The target was the flagellar protein FliT from Eubacteriales: MIELANKYKDISLDIINKLKNKDIEEINELLDIRQNILDDVTNSKQFKDILLKENILNIDETIKSLVKEQIESKKEEIKEHNRSKKASMSYINIGKENLNIFNKKV

The starting antibody Fv, numbered sequentially along each chain (H: heavy, L: light; target residues unprefixed): VH: QVQLQQPGTELVNPGASLKMSCKTSGYPFRSMFLHWVKQTPGQGLEWIGAILIRIGIISYSQKFKGKATLTTDTSSSTAYMQLSSLTSEDSAVYYCARMANRDDSYWGQGTSVTVSS VL: QIVLTQSPSSLAVSVGEKVTLSCKSSQSLFDEDNGKDRLAWYQQKSGRSPKLLLHWASTRQSGVPDRFTGSGSGTDFTLTISSVKAEDLAVYYCQQHNLEPLTFGGGTKLEIK

All the structures and binding outcomes described here came from computation, and none was measured.

## Step 1: H:I55F

H:I55F, in CDR-H2, was predicted to impair binding. The isoleucine had rested against K7, I11 and I37, whereas phenylalanine kept K7 and I11 but traded I37 for I33. Elsewhere, H:F33 reached L4 and H:R54 paired with E29, while L:D33 lost its hydrogen bond to the K45 backbone. The ring may have fitted this helical surface less well than a compact branched side chain. The starting design remained the parent, the best design so far.

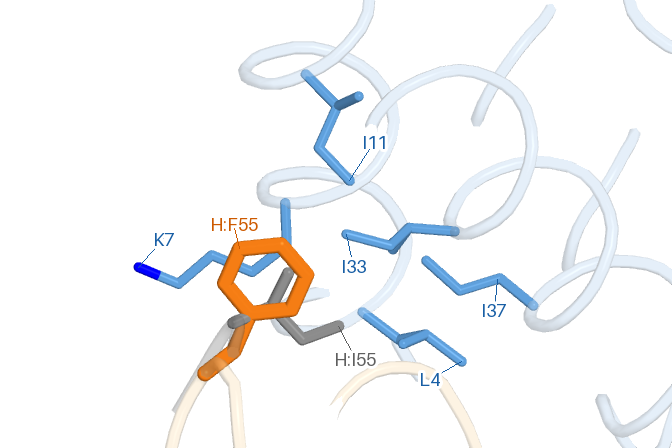
H:I55F beside L4, K7, I11, I33 and I37, with the old side chain gray, the new one orange and target residues blue. Each close-up shows one of several predicted models, with close polar atoms joined by dashes; the description keeps to bonds found in a majority of the models.

## Step 2: H:L52V/H:N101K/L:R38G

The H:L52V/H:N101K/L:R38G variant was predicted to bind more weakly and was dropped. H:V52 grazed L4 instead of I37, and H:K101 replaced a faint contact with D39 by a hydrogen bond to the V41 backbone. Glycine removed the bond that L:R38 had made to that same backbone. The pose shifted, separating H:S31 from I33 and N36, and H:I55 from I11. No single substitution could be blamed.

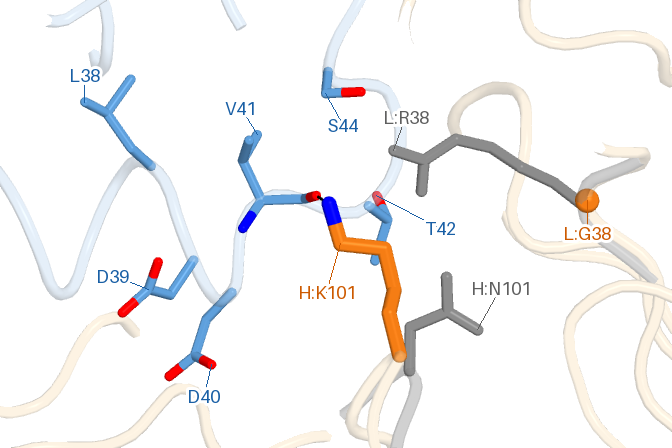
H:N101K and L:R38G near D39, D40, V41 and T42, with the old binder laid onto the new pose.

## Step 3: H:S31A

In CDR-H1, H:S31A was computed to be roughly neutral, so the parent stayed. Alanine gave up serine's packing against I33 but kept the hydrogen bond to N36, which came from the binder's backbone. The serine hydroxyl therefore seemed dispensable.

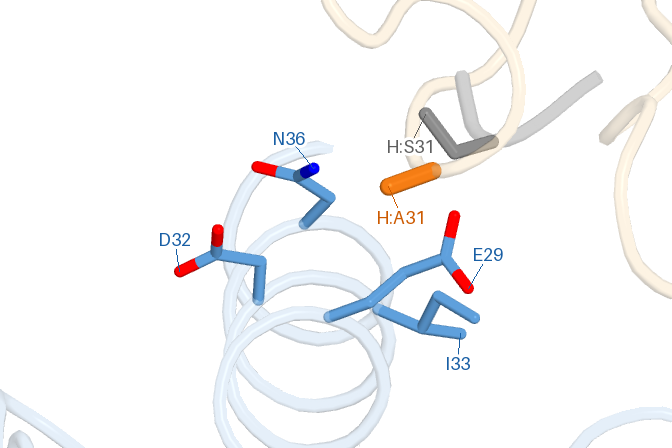
H:S31A with target residues E29, D32, I33 and N36.

## Step 4: H:S31D

H:S31D was predicted to impair binding severely and was discarded. Aspartate preserved both the I33 packing and the backbone bond to N36. Farther away, H:R54 gained a salt bridge to E29 and L:D33 lost its bond to K45. These contacts hardly explained so large a penalty. One plausible cause was the added negative charge near the target's acidic E29 and D32.

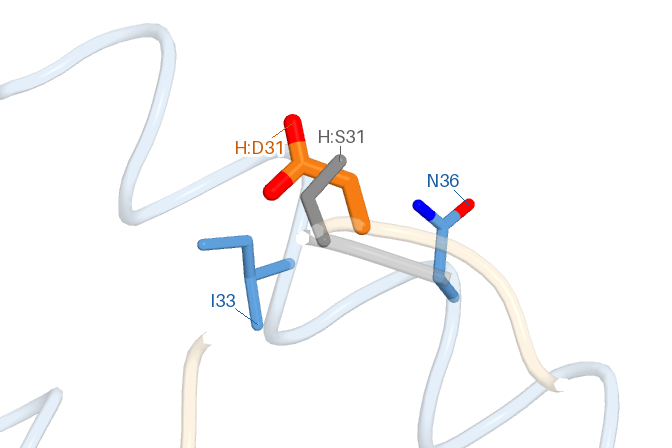
H:S31D next to I33 and N36.

## Step 5: H:R102E

The CDR-H3 charge reversal H:R102E was computed to be strongly unfavorable. Arginine had hydrogen-bonded to N36 and lain against D39, forming a salt bridge. With glutamate, the complex could not be modelled reliably, leaving no new contacts to interpret. Repulsion from D39 was a likely cause, and the parent kept its arginine.

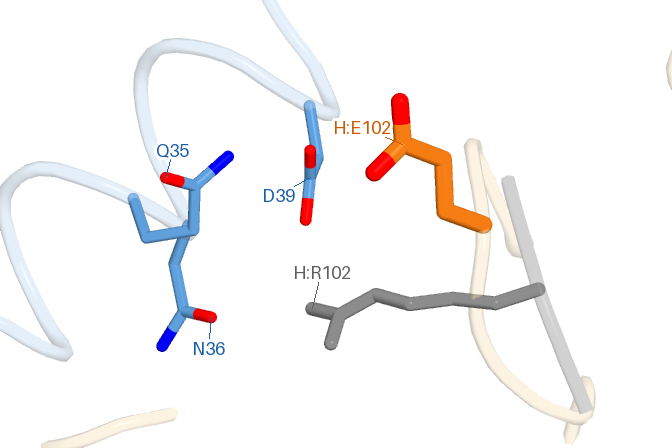
H:R102E near Q35, N36 and D39, with the variant laid onto the parent's pose.

## Step 6: L:D33V

L:D33V, in CDR-L1, was predicted to improve binding, and the variant became the parent. Aspartate had touched S44 and K48 and hydrogen-bonded to S44 and the K45 backbone. Valine gave up those bonds and nestled against S44, K45 and K48, while neighboring L:E32 also reached K45. Lysine carries a long hydrocarbon stem beneath its charge, which may explain why a small nonpolar residue suited this positive patch.

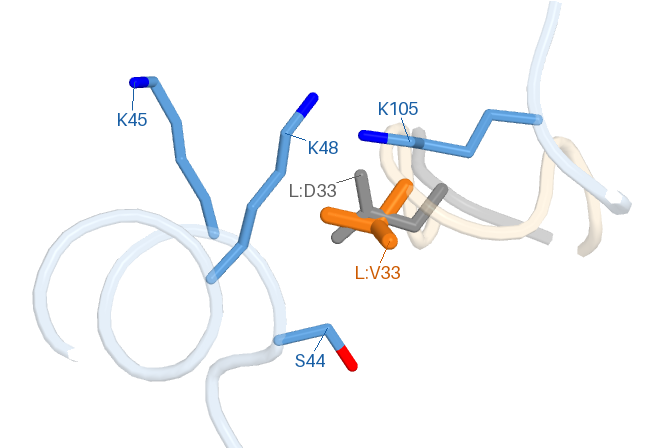
L:D33V among S44, K45, K48 and K105.

## Step 7: H:R102Y

Predicted binding was about the same with H:R102Y, which was not adopted. Tyrosine made no lasting contact with the target, forfeiting arginine's hydrogen bond to N36 and salt bridge to D39. That tolerance suggested that glutamate's earlier penalty came mainly from adding a negative charge, rather than from losing the arginine.

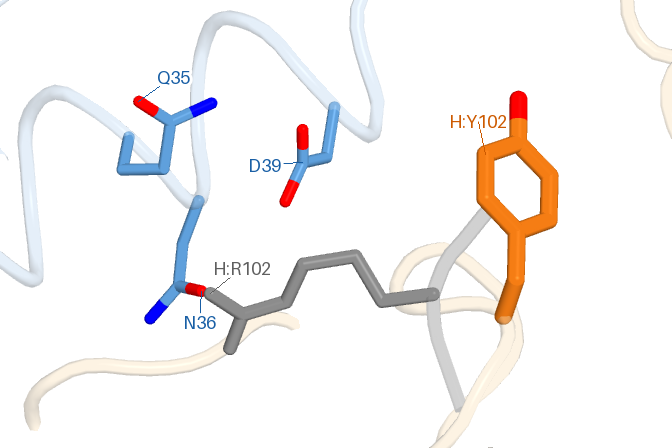
H:R102Y with Q35, N36 and D39.

## Step 8: L:L102Y

With L:L102Y in CDR-L3, the Fv was predicted to bind more weakly, so leucine stayed. It had only brushed T42, whereas tyrosine packed there and hydrogen-bonded to the D40 backbone. However, L:H97 lost its own bond to that backbone, and L:L99 came away from N43. The larger residue appeared to make its contacts at its neighbors' expense.

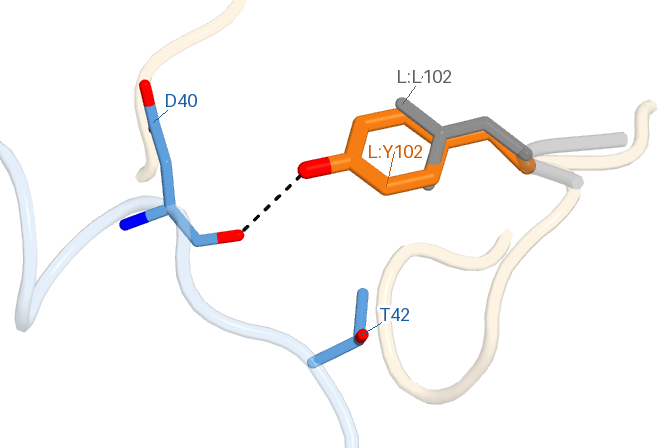
L:L102Y beside D40 and T42.

## Step 9: H:N101T

H:N101T, in CDR-H3, left predicted binding essentially unchanged and was not carried forward. Threonine, also small and polar, reproduced the hydrogen bond that asparagine made to the D39 backbone in this parent. L:R38 lost its bond to the V41 backbone without an evident net cost.

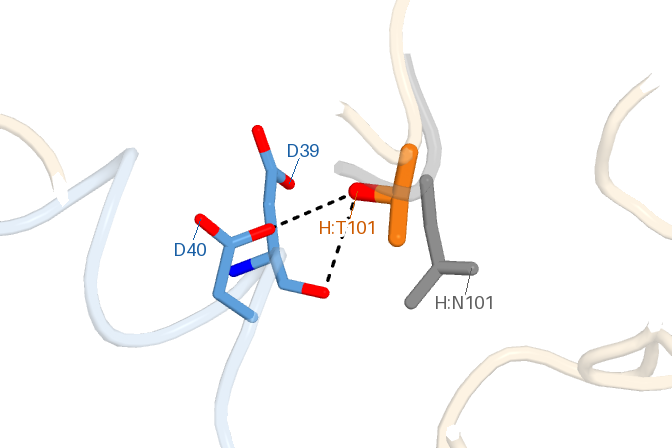
H:N101T near D39 and D40.

## Step 10: L:D31N

The CDR-L1 substitution L:D31N was computed to be unfavorable and was set aside. Aspartate had hydrogen-bonded to S44, but asparagine turned to the V41 backbone. New contacts joined H:N101 to D39, H:R102 to Q35 and the L:E32 backbone to S44. Meanwhile, H:R30 lost a salt bridge to E29, H:R102 its bond to N36, and L:V33 its contact with K48. The carboxylate's bond to S44 may have helped position the wider interface.

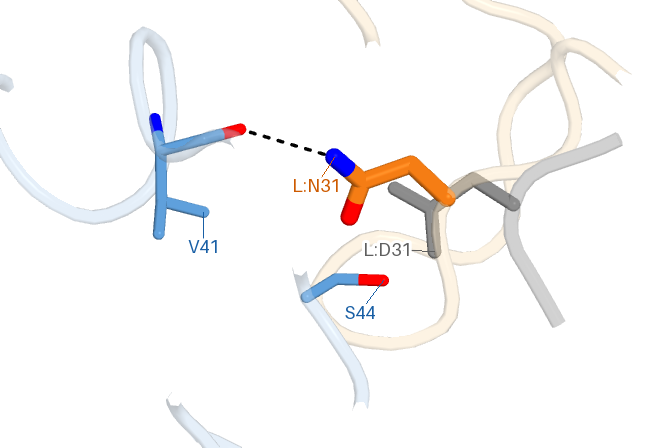
L:D31N with V41 and S44.

## Step 11: L:L99P

L:L99P was predicted to impair binding, and the parent stood. Leucine had leaned on N43 from CDR-L3, while proline found no stable partner. L:D31 and L:V33 lost contacts with S44, and L:H97 lost its bond to the D40 backbone. Gains by H:F33, H:N101 and L:L102 did not compensate. Besides removing the leucine packing, proline's constrained backbone may have reshaped the loop.

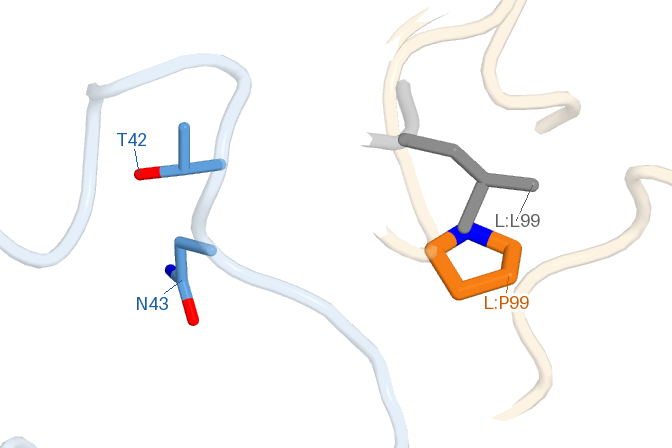
L:L99P next to T42 and N43.

## Step 12: H:R54L

Weaker binding was predicted for H:R54L in CDR-H2, so arginine was retained. Both side chains lay against I33, but leucine could not replace the salt bridge that arginine made with E26 in this parent. The site seemed to favor a residue offering both a nonpolar stem and a positive tip.

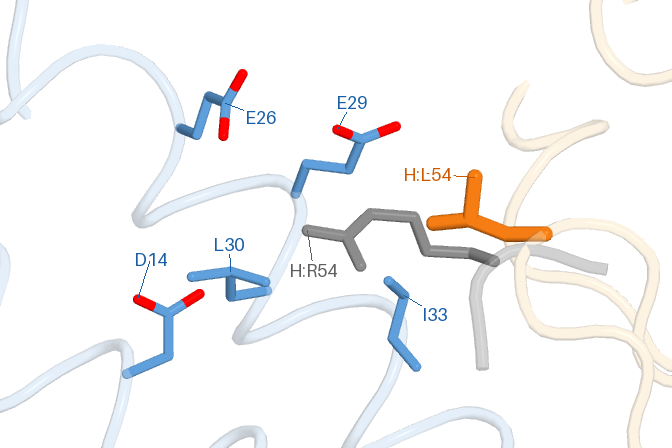
H:R54L with D14, E26, E29, L30 and I33.

## Step 13: H:I57F

The H:I57F variant was predicted to bind more tightly and became the parent. Phenylalanine met E3, L4 and K7 from CDR-H2, just as isoleucine had. The new contacts appeared elsewhere: H:M32 against N36, H:F33 against L4, and a hydrogen bond from the H:I55 backbone to K7. The broad ring may have covered this part of the helix better and helped nearby residues settle.

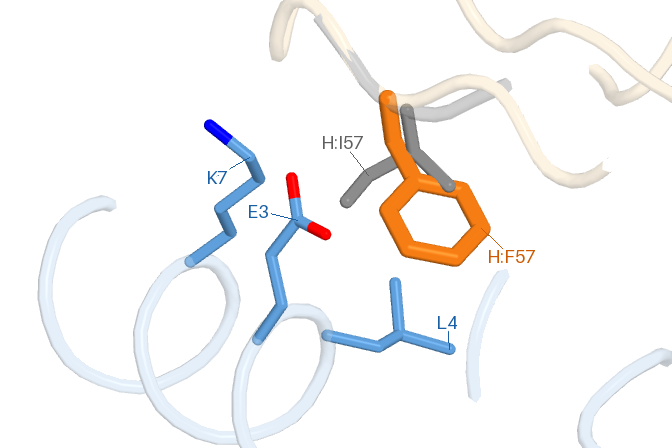
H:I57F beside E3, L4 and K7.

## Step 14: H:N101Q

H:N101Q was computed to make little difference, leaving the parent as it was. Asparagine by now only skimmed D39 and D40, and the longer glutamine held no consistent contact. There was apparently little to lose at this position.

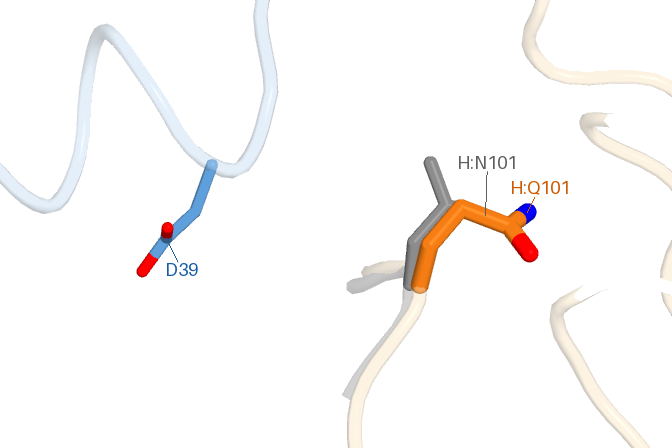
H:N101Q near D39.

## Step 15: H:M99I

In CDR-H3, H:M99I was predicted to leave binding about the same and was not kept. Neither methionine nor isoleucine engaged the target steadily, which probably explained the tolerance. L:V33 lost its contact with K48 at no apparent cost.

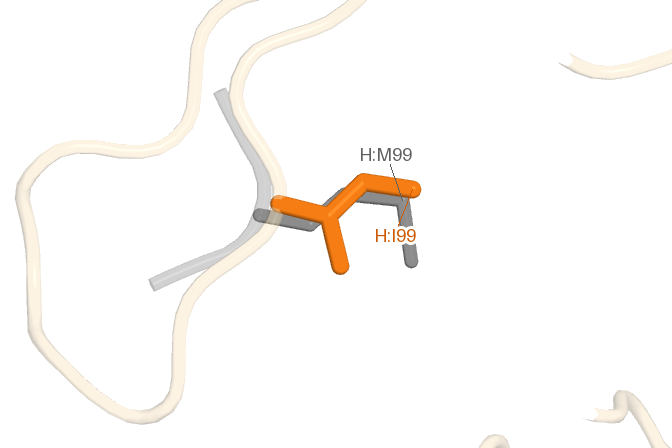
H:M99I, with no target residue close enough to draw.

## Step 16: H:I53P/H:A100H/H:N101Q

Together, H:I53P/H:A100H/H:N101Q were computed to be favorable and were carried forward. H:A100 had scarcely reached D40, whereas histidine packed against N36, D39 and D40 and hydrogen-bonded to both aspartates. H:Q101 turned asparagine's glancing contacts with D39 and D40 into packing, and its backbone bonded to D40. In CDR-H2, neither H:I53 nor H:P53 held on to the target, but H:L52 gained contact with I33 and H:R54 paired with E29. H:M32 lost its contact with N36.

Histidine's ability to fill space and donate hydrogen bonds plausibly suited the acidic patch, and proline may have steadied CDR-H2. H:N101Q had been neutral alone, but the other substitutions were never isolated, so the credit belonged to the combination.

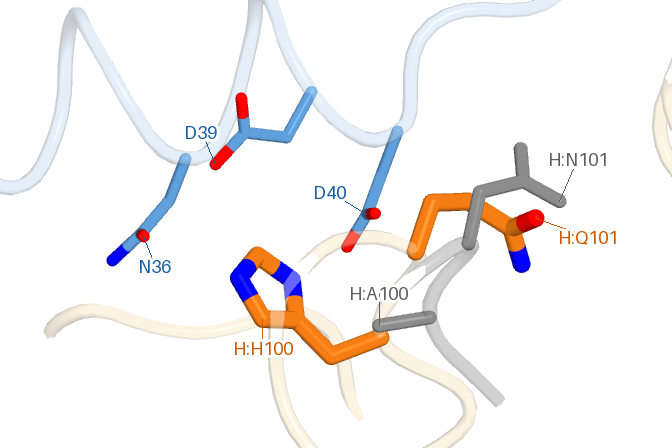
H:A100H and H:N101Q with N36, D39 and D40.

## What the predictions favored

The best design carried H:I53P/H:I57F/H:A100H/H:N101Q/L:D33V and was predicted to bind far more tightly than the start, with a confidently modelled interface.

Its sequence was: VH: QVQLQQPGTELVNPGASLKMSCKTSGYPFRSMFLHWVKQTPGQGLEWIGAILPRIGFISYSQKFKGKATLTTDTSSSTAYMQLSSLTSEDSAVYYCARMHQRDDSYWGQGTSVTVSS VL: QIVLTQSPSSLAVSVGEKVTLSCKSSQSLFDEVNGKDRLAWYQQKSGRSPKLLLHWASTRQSGVPDRFTGSGSGTDFTLTISSVKAEDLAVYYCQQHNLEPLTFGGGTKLEIK

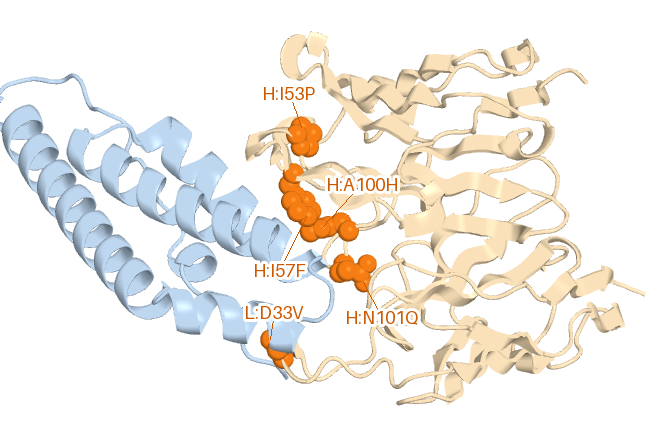
The final complex, with FliT pale blue, the binder pale orange and side chains that differ from the start as orange spheres.

Along FliT's helical surface, the predictions favored nonpolar side chains of particular shapes: an aromatic H:F57 over E3, L4 and K7, and a branched H:I55 against K7 and I11. H:F33 and H:L52 added packing against I37.

The acidic stretch from E26 to D40 was best met by positive or neutral residues. H:R30 and H:R54 paired with E29, a small uncharged residue suited H:31, and polar H:H100 and H:Q101, introduced alongside H:P53, engaged D39 and D40. H:R102 also paired with D39, although tyrosine was tolerated there.

On the light chain, the predictions favored a small hydrophobe at L:33 against K45 and K48, aspartate at L:31 for S44, and leucine at L:99 against N43. L:R38, L:H97 and L:N98 supplied hydrogen bonds to the target's backbone.

The clearest thing to avoid was negative charge at H:31 or H:102. Lesser predicted penalties followed aromatic bulk at H:55 or L:102, proline at L:99, and removal of the charge at H:54 or L:31.